# Side-chain swaps in a minibinder against an OmpH family protein

The site on this OmpH family outer membrane protein, from the Bacteroidota/Chlorobiota group, posed a problem of mixed chemistry. Its helices presented aliphatic and aromatic side chains among lysines and aspartates, with further acidic and polar groups in nearby loops. A binder had to cover the nonpolar surface without stranding charged groups away from water or a partner.

The target sequence, possibly a single domain of the protein, was: MSQTKVGYIDSKKIIDGMQDSRDAKARLDNQVTEWQTELKVLEDSLQNMKDDFEKKKLILTDQLKEQTETQIKNLETRVINFRTEKFGENGEYFQKQTEFMKPVLDKVFKAIEIVAKDGNYDYVFDRSSEIMLLYVNENYDLTLKVINTLEGK

The 79-residue starting minibinder was: MSVRQLLFLARFMFRMAIENPVGDDDDAEDLRKAYDEIFRSSGGNPEDLEEILERLARENPDSPMIQSYLAQLLRELAQ

In silico complex, binder last:
Amino acid sequence: MSQTKVGYIDSKKIIDGMQDSRDAKARLDNQVTEWQTELKVLEDSLQNMKDDFEKKKLILTDQLKEQTETQIKNLETRVINFRTEKFGENGEYFQKQTEFMKPVLDKVFKAIEIVAKDGNYDYVFDRSSEIMLLYVNENYDLTLKVINTLEGK
Amino acid sequence: MSVRQLLFLARFMFRMAIENPVGDDDDAEDLRKAYDEIFRSSGGNPEDLEEILERLARENPDSPMIQSYLAQLLRELAQ
Repeated sequence: MSQTKVGYIDSKKIIDGMQDSRDAKARLDNQVTEWQTELKVLEDSLQNMKDDFEKKKLILTDQLKEQTETQIKNLETRVINFRTEKFGENGEYFQKQTEFMKPVLDKVFKAIEIVAKDGNYDYVFDRSSEIMLLYVNENYDLTLKVINTLEGK
Repeated sequence: MSVRQLLFLARFMFRMAIENPVGDDDDAEDLRKAYDEIFRSSGGNPEDLEEILERLARENPDSPMIQSYLAQLLRELAQ
């Protein structure tokens, strides 16, 4: 009966070392920054409109008060809708995070399979920070082999 | 996508959210706990994973970030 062969990798080191990963994270960070800037403009506009209304409401006609309150509510709704469209349950952020990172992670997963099959490994553990491996045989560290496979070596 | 590939993707996406929070810091810790349960429990069986994801969604109704990640994972699992 053959014995089980177990290897390990550091997925964080593999992924962080990939230019594709850095590019994907930079694209996502840029998109988030753009959205947060747009949101801040809307939020500042809303606050300015509220502040101006509070200063002037005692001298406004009832008709003008109602009109201004409607404009404030419309802008409040616009702020809420922007947050929901970008960061809500079906929002663009999580879709883009998946879209940008899935190809990178697919490459890593396939490289792990290639290396594991070539070495007749039955299991490959990810030694990233959530798993504490107190001792490993360095001969079974597959991290460099996975990196080399990703680089076409 | 296989369930193992999906779990690998999910683990990285949760870790990325924890390291680069878009929302509240409490959401990041809740995401870590949810991922630990998903990783520990699934065993690669898609029926078990779908049930775990749906239960976590019910247990975390007030976390938009967790709802968003769980919804995305459920969409990927259905493919």

All structures and binding outcomes here were predicted by computation, and none was measured. The starting binder met the target mainly through its helices 1 and 4. In each trial, a script made one or more swaps in the best binder so far, called the parent sequence, and the variant was compared with that parent.

## Trial 1: R11M and R75Q

Together, R11M and R75Q left predicted binding about the same, and neither was kept. In helix 1, binder Arg11 had formed salt bridges with target Asp126 and Glu130 and a hydrogen bond to Ser128, whereas uncharged methionine only grazed Asp126. In helix 4, Gln75 lost the arginine's hydrogen bond to target Asn90, although binder Ser68 gained one to that residue's backbone. The arginine contacts may have contributed little, as is common for polar pairs that compete with water.

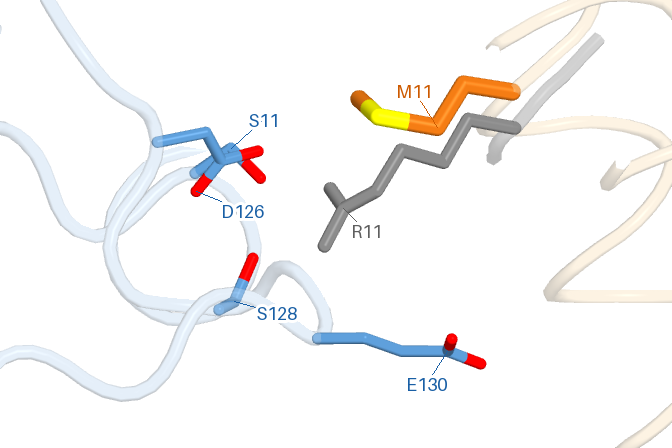
R11M near target Ser11, Asp126, Ser128 and Glu130, with the old side chain in gray, the new one in orange and target residues in blue. Throughout, dashed lines are the polar contacts of just the one model drawn; the text goes by what most predictions agree on, which may be fewer bonds.

## Trial 2: M16I

M16I weakened predicted binding and was discarded. Binder Met16, in helix 1, had reached target Leu28 and Gln97, but the variant could not be placed on the target with confidence. Isoleucine is similarly nonpolar, so the likely difficulty was its shape, which is shorter and branches close to the backbone.

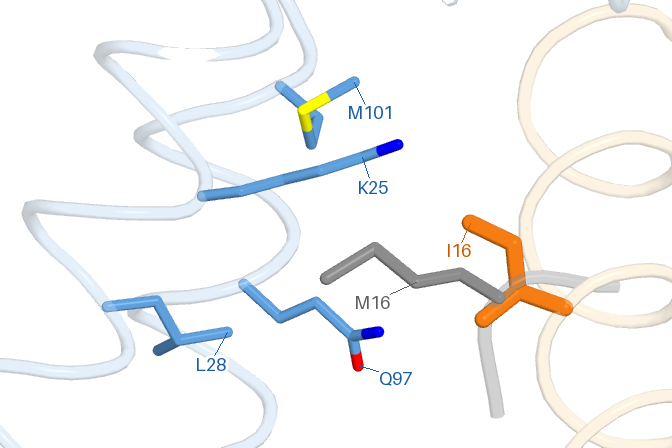
M16I beside target Lys25, Leu28, Gln97 and Met101.

## Trial 3: M16F, E50A and A57I

Predicted binding was essentially unchanged by M16F, E50A and A57I, so the parent sequence stood. Binder Phe16 retained contact with target Gln97 but not Leu28. Positions 50 and 57, in helix 3, had no lasting contact with the target before or after. The tolerance of phenylalanine suggested that position 16 accepted bulk if the side chain extended far enough from the helix.

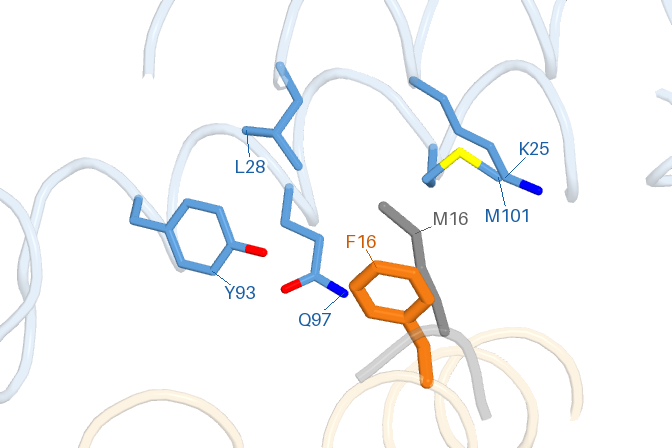
M16F among target Lys25, Leu28, Tyr93, Gln97 and Met101.

## Trial 4: L9M

L9M was predicted to stabilize the complex, and the variant became the parent sequence. In helix 1, methionine touched target Lys102 and Leu105, just as leucine had. Nearby, binder Gln5 gained a hydrogen bond to target Asp106, and binder Phe8 and Met13 reached target Ile112 and Met101, respectively. Some contacts were lost, including the salt bridge from binder Glu76 to target Lys102. The flexible methionine may have let helix 1 settle more closely.

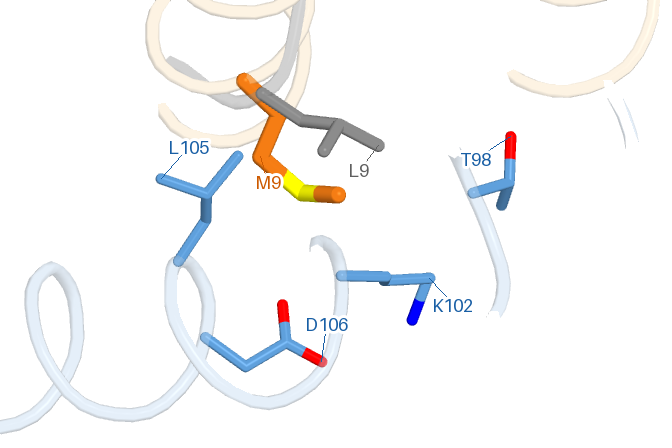
L9M beside target Thr98, Lys102, Leu105 and Asp106.

## Trial 5: F14Y and M65Y

With F14Y and M65Y, predicted binding was stronger, and both were carried forward. Binder position 14, in helix 1, made no persistent target contact with either side chain. In helix 4, Tyr65 took over the methionine's contact with target Phe94, which binder Met13 now also touched. An aromatic ring plausibly suited this aromatic patch, although the two swaps were not tested separately.

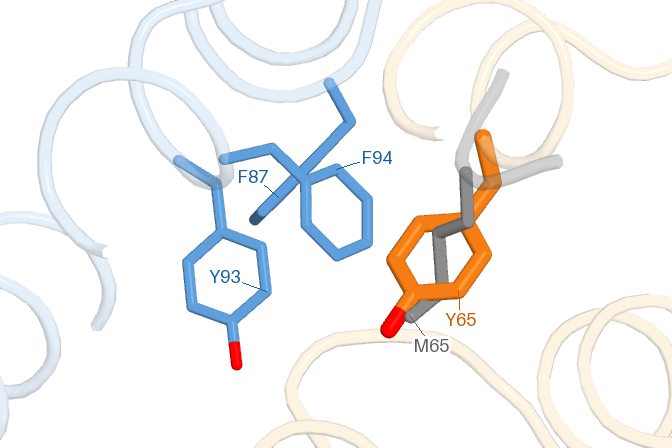
M65Y near target Phe87, Tyr93 and Phe94.

## Trial 6: M9L and F12E

M9L and F12E strengthened predicted binding and gave the next parent sequence. The restored binder Leu9 touched target Thr98 and Leu105 but gave up Lys102. Further along helix 1, Glu12 kept the phenylalanine's contacts with target Ile15 and Leu105 and lost those with Lys25 and Met101. Target Lys25 instead met binder Met16 and formed a salt bridge with binder Glu19.

Since methionine had earlier been preferred at position 9, F12E was the likelier source of the gain, though the swaps may have depended on each other. Removing the ring perhaps made room around the lysine.

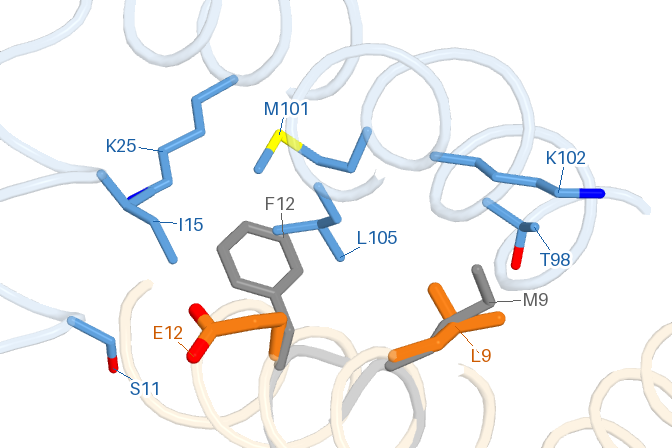
F12E and M9L with target Ile15, Lys25, Thr98, Met101, Lys102 and Leu105.

## Trial 7: Q5K and Q67V

The pair Q5K and Q67V made predicted binding much weaker and was dropped. Binder Gln5, in helix 1, had rested against target Phe109, and Gln67, in helix 4, against target Glu89. The variant had no reliable binding arrangement. A new charge beside an aromatic ring or a short, branched residue beside an acidic loop could each have been responsible.

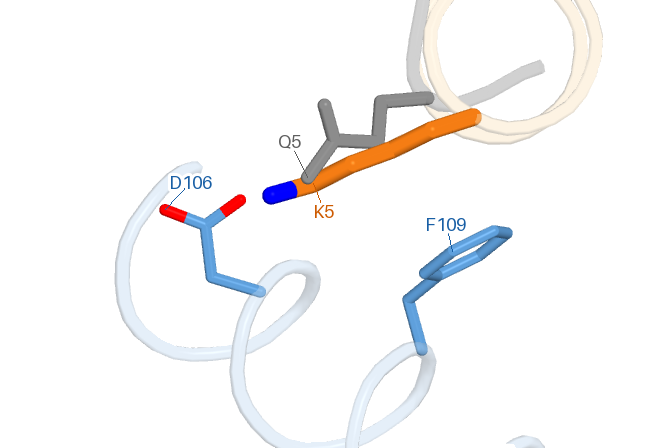
Q5K near target Asp106 and Phe109.

## Trial 8: L9I

L9I alone was predicted to destabilize the complex greatly, and leucine was retained. Binder Ile9 still touched target Leu105 but exchanged Thr98 for Lys102. Binder Phe8 lost target Ser11, binder Met13 lost target Phe94, and binder Glu12 came near the like-charged target Asp126. Unlike leucine and methionine, isoleucine branches at its first side-chain carbon, and that bulk may have shifted helix 1 unfavorably.

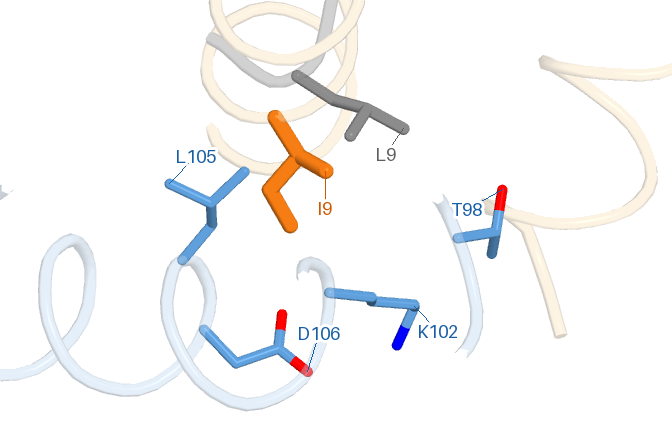
L9I beside target Thr98, Lys102, Leu105 and Asp106.

## Trial 9: A57I and Q72A

Predicted binding fell sharply with A57I and Q72A, and the parent sequence was unchanged. Binder position 57 again made no stable target contact. Gln72, in helix 4, had spanned target Phe94, Gln95 and Thr98, whereas alanine only brushed Thr98. Because A57I had been tolerated in trial 3, the loss of the glutamine's reach was the more probable cause, although it was not isolated.

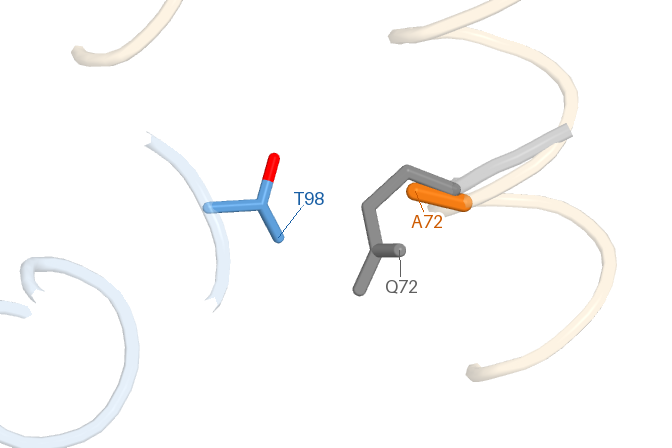
Q72A near target Thr98, with the old binder laid onto the new pose.

## Trial 10: R4P and L9F

R4P and L9F had no clear effect on predicted binding and were not adopted. Early in helix 1, Pro4 touched target Phe109 as arginine had. Binder Phe9 kept target Thr98 and Leu105 and added Lys102, while the salt bridge from binder Glu19 to target Lys25 disappeared. The tolerance of a ring suggested that isoleucine's problem at position 9 had been its branch point rather than its volume.

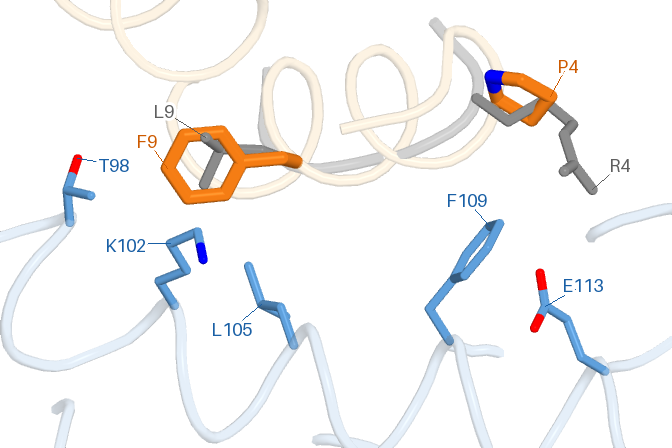
L9F and R4P with target Thr98, Lys102, Leu105, Phe109 and Glu113.

## Trial 11: R4A, F8V and A71R

The combination of R4A, F8V and A71R was predicted to stabilize the complex and became the parent sequence. In helix 1, Ala4 lost the arginine's contact with target Phe109. Binder Val8 lay against target Leu105 and Phe109, where phenylalanine had touched Ser11, Leu105 and Val108.

In helix 4, Ala71 had scarcely reached the target, but arginine formed a salt bridge with target Glu89 and a hydrogen bond to Asn90. Both a compact nonpolar residue at position 8 and a positive charge facing the acidic loop were plausible benefits, but their shares could not be separated.

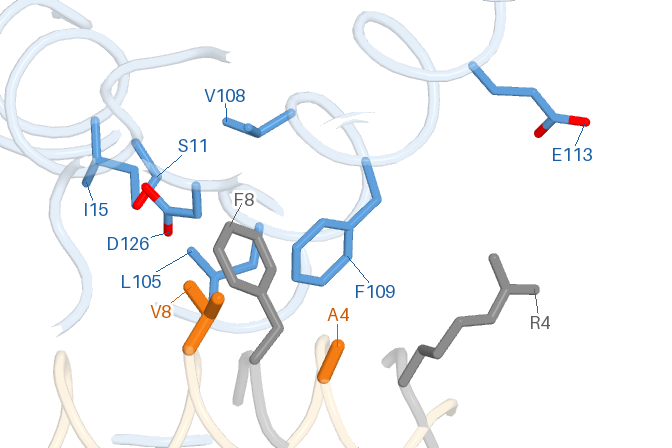
F8V and R4A with target Ser11, Leu105, Val108, Phe109 and Glu113.

## Trial 12: V8A and Y65R

V8A and Y65R gave far weaker predicted binding, and neither was retained. Binder Ala8 kept target Phe109 but lost Leu105. Binder Arg65 kept target Phe94 but lost Tyr93, which the tyrosine had come to touch. Each swap thus reduced nonpolar coverage, and one also put a charge against an aromatic patch. Either could have accounted for the decline.

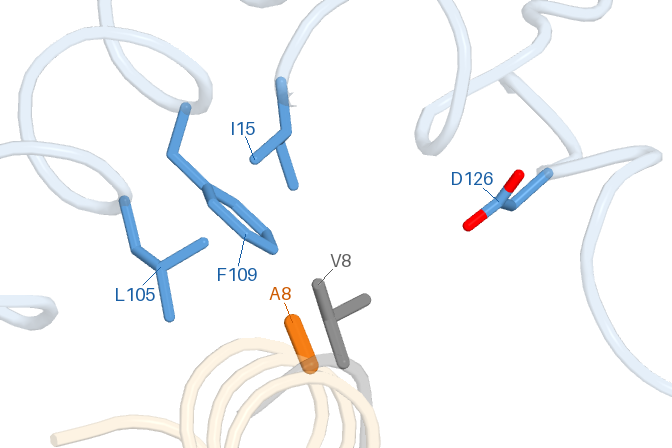
V8A among target Ile15, Leu105, Phe109 and Asp126.

## Trial 13: M16S, E19T and Q67Y

M16S, E19T and Q67Y were predicted to destabilize the complex severely and were set aside. Binder Met16 had been nestled among target Lys25, Leu28, Gln97 and Met101. Binder Glu19 had only skimmed target Lys25, and binder Gln67 had touched target Glu89. No trustworthy pose emerged for the variant. Small, polar serine probably could not fill the methionine's space, in keeping with the earlier need for reach. However, this was also another failure involving position 67.

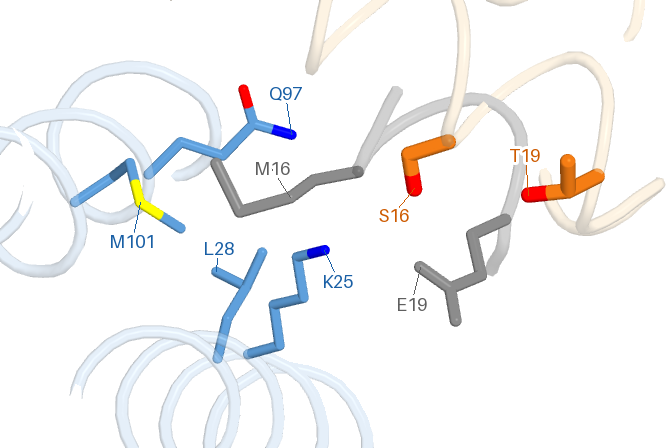
M16S and E19T near target Lys25, Leu28, Gln97 and Met101, with the variant laid onto the earlier design's pose.

## Trial 14: Q5T

Q5T made no appreciable difference to predicted binding, so glutamine stayed. Binder Thr5 touched target Phe109 as Gln5 had, and no other contact changes were noted. This position apparently accepted neutral polar side chains of different lengths.

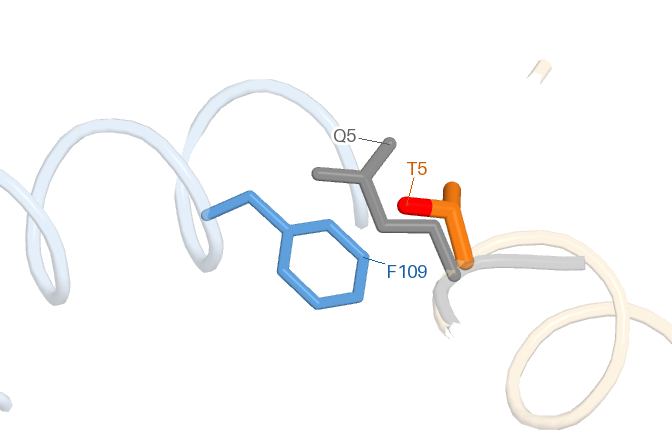
Q5T beside target Phe109.

## Trial 15: V8I, R15N and Y69W

Predicted binding held level with V8I, R15N and Y69W, and none was carried forward. Binder Ile8 preserved the contacts with target Leu105 and Phe109, and Trp69, in helix 4, preserved that with target Phe94. In helix 1, Asn15 lost the arginine's salt bridge to target Asp16 and most of its contact with Lys12. It also removed a positive charge near target Lys25, so these effects may have cancelled.

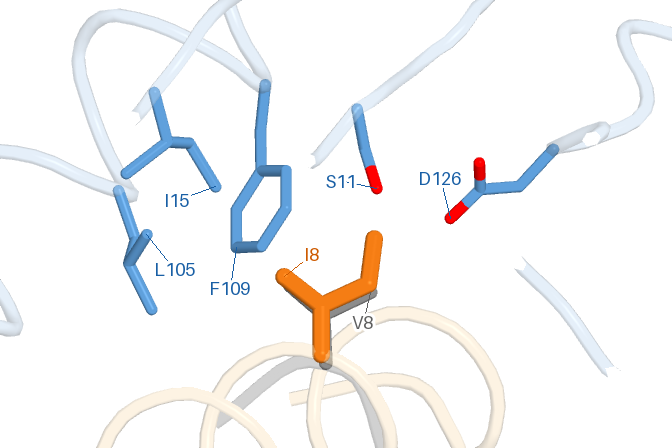
V8I among target Ser11, Ile15, Leu105, Phe109 and Asp126.

## Trial 16: N20Q, Y35P and S68D

After N20Q, Y35P and S68D, predicted binding was much weaker, and the parent sequence remained. Binder Asn20, in a loop, had hydrogen-bonded to target Asp29, while Tyr35, in helix 2, had no regular target contact. Ser68, in helix 4, had lain against target Glu89 and Phe94 and hydrogen-bonded to the backbone of Gly88 and Glu89.

The variant's position on the target was uncertain. Aspartate may have been repelled by target Glu89, proline may have disrupted helix 2, or the longer glutamine may have missed its partner.

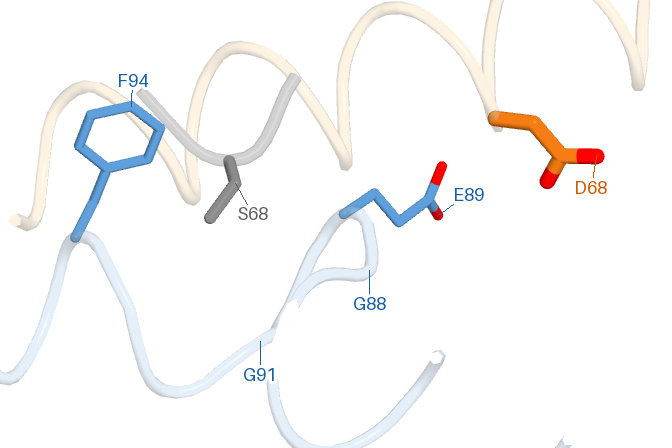
S68D near target Gly88, Glu89, Gly91 and Phe94, with the variant laid onto the earlier design's pose.

## The resulting design

The best design was the trial 11 variant, which differed from the start by R4A, F8V, F12E, F14Y, M65Y and A71R. Its predicted binding was far stronger than that of the starting binder, and its interface was modelled with confidence.

Its sequence was: MSVAQLLVLAREMYRMAIENPVGDDDDAEDLRKAYDEIFRSSGGNPEDLEEILERLARENPDSPYIQSYLRQLLRELAQ

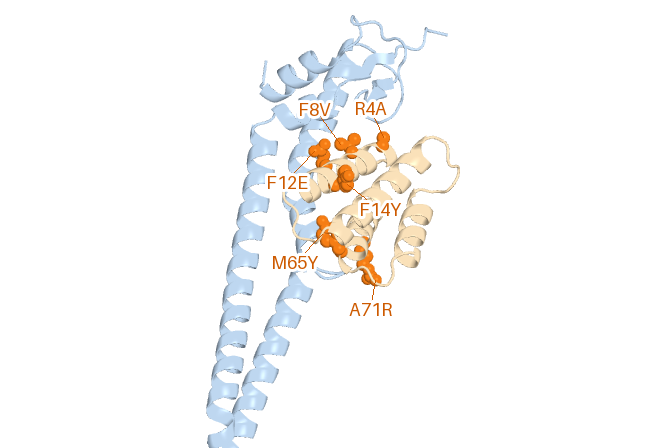
The final complex, with the target in pale blue, the binder in pale orange and side chains that differ from the start as orange spheres.

## What the predictions favored

Along binder helix 1, the predictions favored nonpolar side chains of particular shapes. Valine or isoleucine suited position 8, against target Leu105 and Phe109. Position 9 accepted leucine, methionine or phenylalanine against target Leu105. Position 16 favored the reach of methionine toward target Leu28, Gln97 and Met101, with phenylalanine tolerated. Glutamate could replace the ring at position 12, and glutamine or threonine served at position 5.

Along helix 4, the favored design placed aromatic residues at positions 65 and 69 against target Phe94, and Gln72 across target Phe94, Gln95 and Thr98. Binder Gln67, Ser68 and Arg71 met the loop around target Glu89, supplying hydrogen bonding and an opposite charge.

The clearest choice to avoid was isoleucine at position 9 or 16. On evidence from combined swaps only, the predictions also argued against very small residues at positions 8, 16 and 72, positive charge at 5 or 65, replacement of Gln67, aspartate at 68 and proline within helix 2.